# Side-chain swaps in a minibinder against an ester cyclase

The target is an ester cyclase from Rhodobacterales.

Target sequence: MGEGLLVPYPEALENGIRAMHPTEKIVLQFHESWDLRDPDRGAEVIADDCDFEDIARGEKLVGKEAYKADYHRWREAFPDGLCKVENVIVSEDGQWATVEFRNTGTHTGVLRSSLGDFPPTGRKAEVRYCSVMRVKDGMVVEGRDYYDSATIARQLGLVD

Starting binder sequence: MKFSPDDDDDRRKAAARLMEIRRELRKTKDPEARASAMGDFRAFLKKLRDDGFPELERAAIAGLF

Co-folded model of the target and the binder:
Amino acid sequence: MGEGLLVPYPEALENGIRAMHPTEKIVLQFHESWDLRDPDRGAEVIADDCDFEDIARGEKLVGKEAYKADYHRWREAFPDGLCKVENVIVSEDGQWATVEFRNTGTHTGVLRSSLGDFPPTGRKAEVRYCSVMRVKDGMVVEGRDYYDSATIARQLGLVD
Amino acid sequence: MKFSPDDDDDRRKAAARLMEIRRELRKTKDPEARASAMGDFRAFLKKLRDDGFPELERAAIAGLF
Repeated sequence: MGEGLLVPYPEALENGIRAMHPTEKIVLQFHESWDLRDPDRGAEVIADDCDFEDIARGEKLVGKEAYKADYHRWREAFPDGLCKVENVIVSEDGQWATVEFRNTGTHTGVLRSSLGDFPPTGRKAEVRYCSVMRVKDGMVVEGRDYYDSATIARQLGLVD
Repeated sequence: MKFSPDDDDDRRKAAARLMEIRRELRKTKDPEARASAMGDFRAFLKKLRDDGFPELERAAIAGLF
């Protein structure tokens, strides 16, 4: 058994497993909304003034509308994009969660960036993410996404 | 031509050059000119890596998204 089980508990199953922490439910609703292609469902758990940052881009995403705009931008570039949650860790006081997930997709749409638009490359991307999120009163009020944008850039052939 | 990462003036020059290259890429629309600007961008990324400026290299790559 030992410390090889980084999460103290396996993914919770409805029958016979401990009840899912409320904070875990909130962050899972946020992440799973990507695969449902339903950004409004994700926005339901985002505070109006949520202070979110995409660390790799240095981009602040404040509130529901910034979240939805960012969703649509990534969805345009990767119409088949998927977000597979692999691990959720909730802090002892229940206010923070980390979510490890894997984003995959094929670059078949325009990628809009601060350096201009990049036409589709047709190449596949797969990148691991870690989100650190704070939940208050059932809403995500701040968070940060960590990932390696250099890996994506190389996968798409934008850099060597 | 090599920038030293331990020299504050060289670090400032490397950052300024990166900003110049990014600006040219941002405003270039003609496909052939844009391919050339992207070539300059890739070449400078290699220089940043070779000269020991990994933070500037990461910042440059970040702008692609």

Every structure and outcome here comes from prediction, not measurement.

## p.Asp51Tyr

Problem: What does p.Asp51Tyr do in the binder's helix 2?

Solution: The variant ranks level with the starting design, which remains the baseline. Neither side chain makes a lasting target contact.

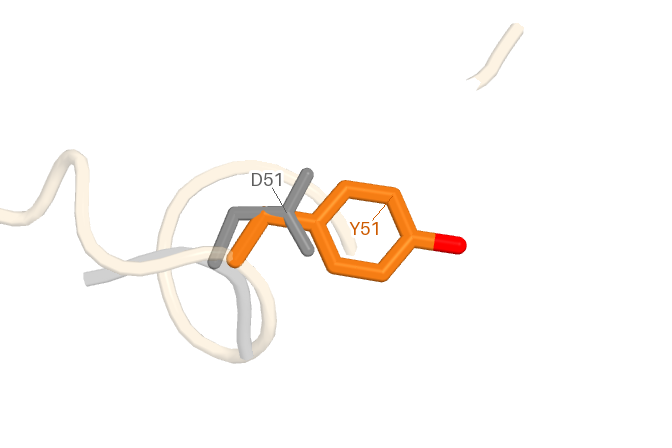
The p.Asp51Tyr swap, old side chain gray and new orange, with no target residue (blue elsewhere) near enough to draw. These views use one predicted model apiece and draw its polar contacts as dashes; a bond that most other predictions lack is treated as absent in the text.

## p.Leu25Trp

Problem: How does p.Leu25Trp fare in helix 1?

Solution: It greatly underperforms in silico. Leu25 rests against the target's Leu115, whereas the variant cannot be placed reliably. Tryptophan may be too bulky here.

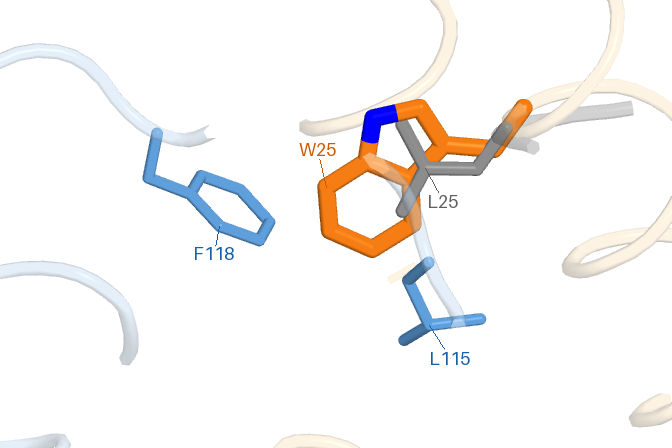
The p.Leu25Trp swap with target Leu115 and Phe118.

## p.Leu25Glu + p.Phe41Tyr

Problem: What follows from p.Leu25Glu + p.Phe41Tyr, in helices 1 and 2?

Solution: This is a far poorer predicted binder, with no dependable docking position. Both original residues touch target Leu115. Polar groups probably suit that greasy neighbor badly, though neither swap is tested alone.

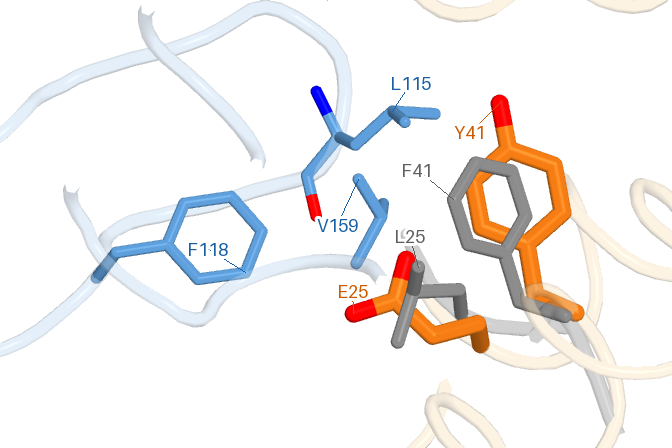
The p.Leu25Glu + p.Phe41Tyr swaps with target Leu115, Phe118 and Val159.

## p.Arg17Glu + p.Met38Tyr + p.Phe41Trp

Problem: Where does p.Arg17Glu + p.Met38Tyr + p.Phe41Trp rank?

Solution: About even, so the baseline stays. Position 17, in helix 1, has no stable target contact. In helix 2, Tyr38 keeps methionine's contact with target Phe118 and adds a hydrogen bond to the Leu158 backbone, while Trp41 reaches target Val159 as well as Leu115.

Binder Arg42 trades its Leu158 bond for a salt bridge to target Asp160, and binder Leu45 loses Val159. Gains and losses may cancel.

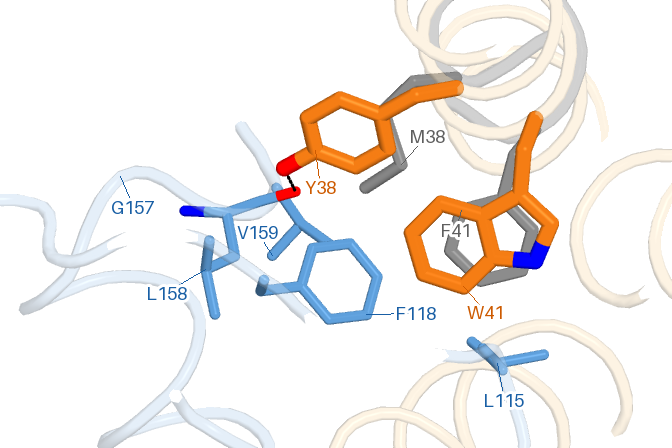
The p.Met38Tyr + p.Phe41Trp swaps with target Leu115, Phe118, Leu158 and Val159.

## p.Arg34Gly + p.Leu45Phe

Problem: What happens with p.Arg34Gly + p.Leu45Phe in helix 2?

Solution: The pair ranks far worse. Arg34 hydrogen-bonds to the target backbone at Leu115 and Asp117; glycine loses both bonds and only grazes target Pro119. Phe45 meets target Val159, as leucine does. The lost bonds are a plausible cause, but the swaps are not separated.

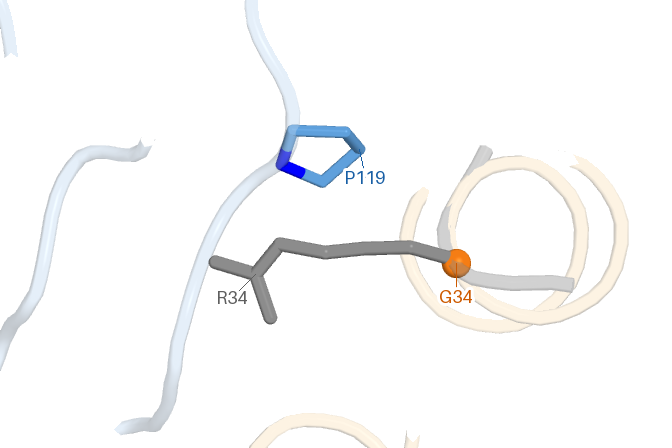
The p.Arg34Gly swap with target Pro119.

## p.Phe65Tyr

Problem: What does p.Phe65Tyr do at the binder's last residue?

Solution: It underperforms in silico. Phe65 nestles among target Arg57, Trp74, Leu111, Ser149, Ile152 and Ala153. Tyrosine adds target Tyr147 and a hydrogen bond to the Ser149 backbone, but loses Ala153 and its own backbone's bond to Arg57. The hydroxyl may shift the ring in this largely nonpolar pocket.

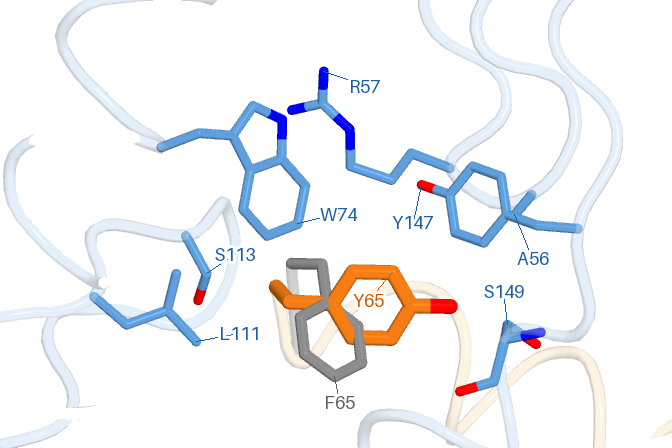
The p.Phe65Tyr swap with target Arg57, Trp74, Leu111, Tyr147 and Ser149.

## p.Met38His + p.Glu57Tyr

Problem: How does p.Met38His + p.Glu57Tyr, in helices 2 and 3, compare?

Solution: It outperforms the baseline in silico and replaces it. His38 retains target Phe118, and also leans on Leu158 and hydrogen-bonds to its backbone. Tyr57 brushes target Ala150, Arg154 and Val159, where glutamate has no steady partner. Binder Arg42 and Arg49 now engage target Asp160. Either swap could be responsible.

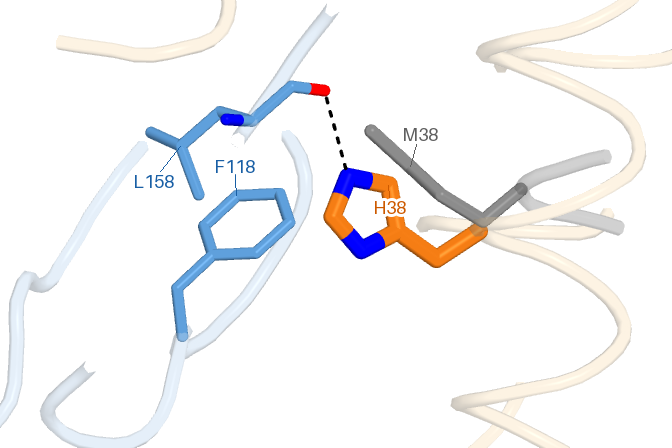
The p.Met38His swap with target Phe118 and Leu158.

## p.Arg34Asp + p.His38Tyr + p.Gly63Ile

Problem: What comes of p.Arg34Asp + p.His38Tyr + p.Gly63Ile?

Solution: The variant ranks much worse, and its placement is uncertain. All three original residues hydrogen-bond to the target, Gly63 through its backbone to Ser113, Ser114 and Leu115. Aspartate cannot donate arginine's bonds, and branched isoleucine might crowd that loop, but no single cause is isolated.

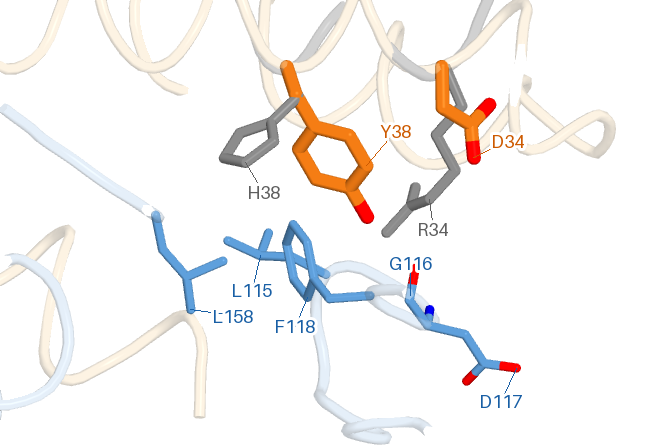
The p.Arg34Asp + p.His38Tyr swaps with target Leu115, Asp117, Phe118 and Leu158.

## p.Arg22Ser

Problem: What is the effect of p.Arg22Ser in helix 1?

Solution: It gives a better predicted binder and a new baseline. Arginine lies against target Leu115, which serine scarcely reaches, and binder Arg26 loses its packing with target Ser114. These contacts do not explain the gain.

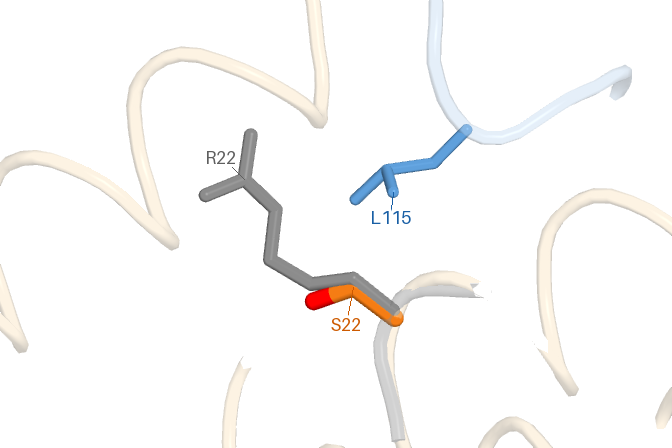
The p.Arg22Ser swap with target Leu115.

## p.Phe41Trp

Problem: How does p.Phe41Trp fare alone?

Solution: It roughly ties in silico and is not kept. The larger ring holds target Leu115 and adds Val159, but binder Leu45 loses Val159, suggesting that the contact merely changes hands.

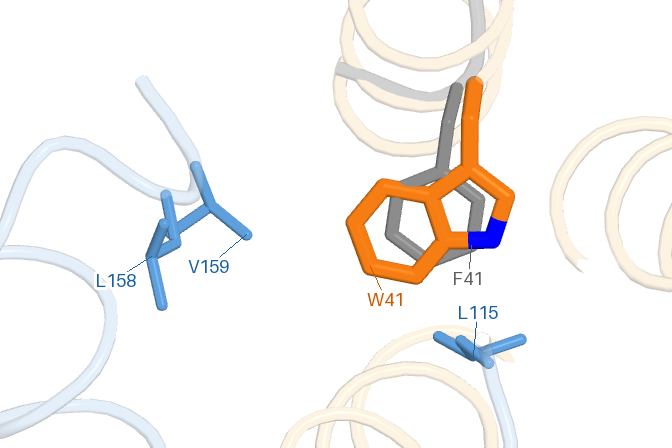
The p.Phe41Trp swap with target Leu115, Leu158 and Val159.

## p.His38Ile

Problem: Where does p.His38Ile leave the design?

Solution: It ranks worse. Isoleucine preserves the contact with target Phe118 but gives up both the packing and the hydrogen bond at Leu158. Nonpolar bulk alone seems not to replace histidine's polar ring.

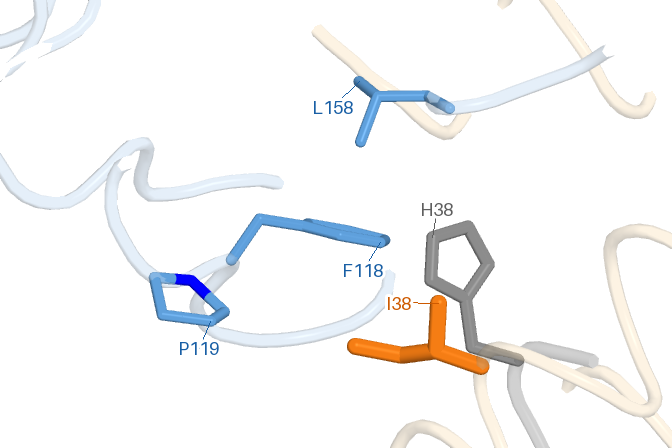
The p.His38Ile swap with target Phe118, Pro119 and Leu158.

## p.Arg26Leu + p.Phe65Asp

Problem: What does p.Arg26Leu + p.Phe65Asp do?

Solution: The pair underperforms heavily in silico, yielding no trustworthy complex. In the baseline, Arg26 of helix 1 touches target Leu115, and Phe65 fills the pocket by target Trp74. Burying a charge there is probably costly, although the other swap may contribute.

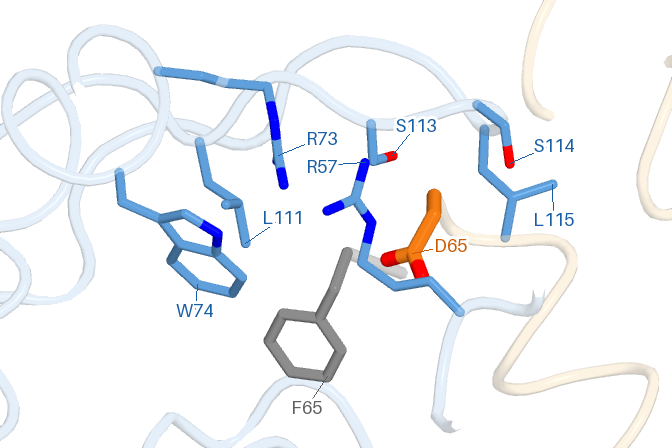
The p.Phe65Asp swap with target Arg57, Arg73, Trp74 and Leu111.

## p.Phe41Leu

Problem: How does p.Phe41Leu compare?

Solution: It is a much poorer predicted binder. Leu41 contacts target Phe118 instead of Leu115. Binder Leu25, Arg26 and Arg34 also lose interactions with Leu115, although binder Ser22 gains some. A large ring at 41 may help seat this target loop.

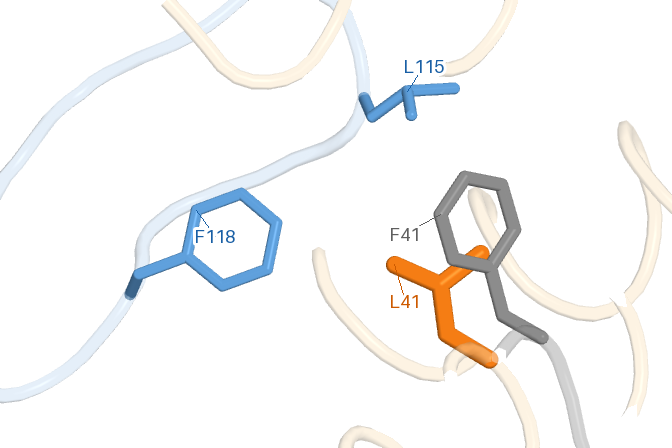
The p.Phe41Leu swap with target Leu115 and Phe118.

## p.His38Val

Problem: What happens with p.His38Val?

Solution: The variant underperforms in silico. Valine only skims target Phe118 and loses histidine's hold on Leu158. As with isoleucine, the likely shortcomings are limited reach and a side chain that cannot hydrogen-bond.

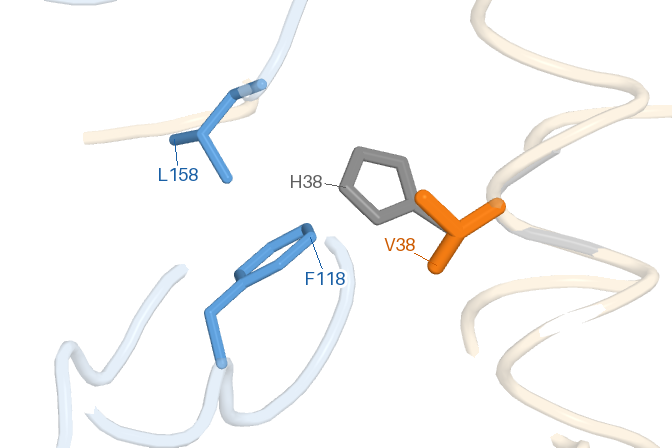
The p.His38Val swap with target Phe118 and Leu158.

## p.Arg42Lys + p.Lys46Arg + p.Gly63Glu

Problem: Where does p.Arg42Lys + p.Lys46Arg + p.Gly63Glu rank?

Solution: It ranks better and becomes the baseline. In helix 2, Lys42 keeps arginine's contact with target Leu158 and salt bridge to Asp160, adding Val159 and a hydrogen bond to the Gly157 backbone. Arg46 also pairs with Asp160, where lysine has no regular partner.

In helix 3, Glu63 keeps its backbone bonds to target Ser113 and Ser114, but exchanges the Leu115 bond for packing. Charge pairing may help, though no swap can take sole credit.

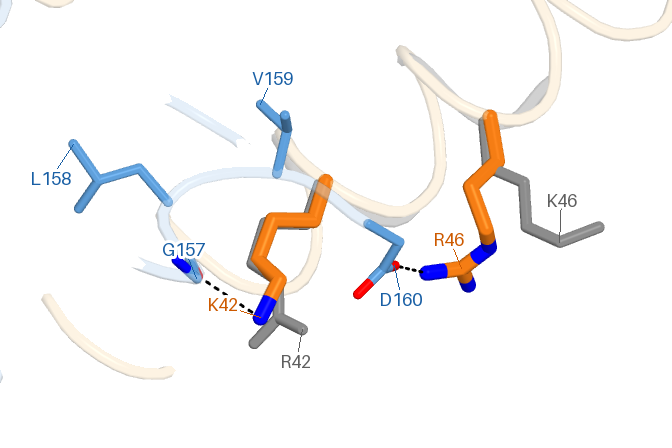
The p.Arg42Lys + p.Lys46Arg swaps with target Gly157, Leu158, Val159 and Asp160.

## p.Thr28Ala + p.Phe41Trp + p.Arg49Glu

Problem: What results from p.Thr28Ala + p.Phe41Trp + p.Arg49Glu?

Solution: The ranking hardly moves, and the baseline stands. Binder loop position 28 has no consistent target contact either way, and Trp41 again takes target Val159 from binder Leu45. Glu49 drops arginine's bond to the target's Asp160 backbone, suggesting that bond is dispensable.

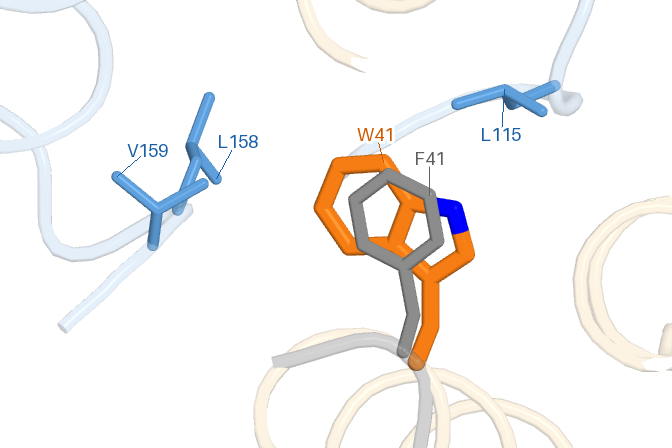
The p.Phe41Trp swap with target Leu115, Leu158 and Val159.

## What this target wants

The best design carries p.Arg22Ser + p.Met38His + p.Arg42Lys + p.Lys46Arg + p.Glu57Tyr + p.Gly63Glu. It ranks far better than the start, with a confidently predicted interface.

Final binder sequence: MKFSPDDDDDRRKAAARLMEISRELRKTKDPEARASAHGDFKAFLRKLRDDGFPELYRAAIAELF

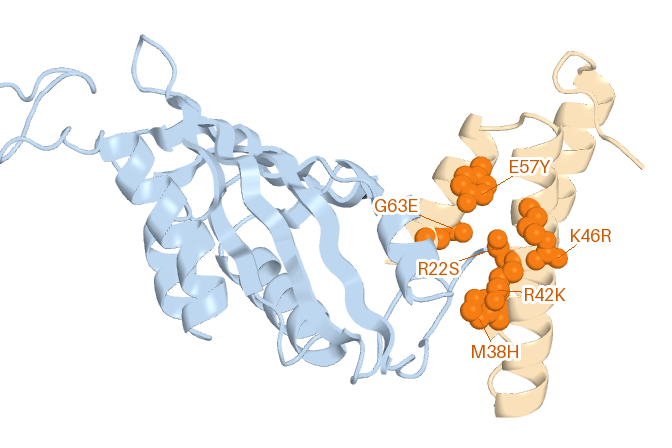
The final complex, target pale blue and binder pale orange, with side chains changed from the start as orange spheres.

The predictions favor phenylalanine at binder position 65, in the pocket lined by target Trp74, Leu111 and Ile152. Around target Leu115, they favor the binder's Leu25, phenylalanine or tryptophan at 41, and hydrogen bonds from Arg34 and the backbone of residue 63. Serine is preferred to arginine at 22, for unclear reasons.

At the target's tail, the preferred binder has histidine at 38, linking target Phe118 to Leu158, and positive side chains at 42 and 46 facing target Asp160.

The predictions argue against tryptophan at 25, leucine at 41, isoleucine or valine at 38, and tyrosine at 65. Acidic residues at 25, 34 or 65 and glycine at 34 also look risky, though that evidence comes only from combined swaps.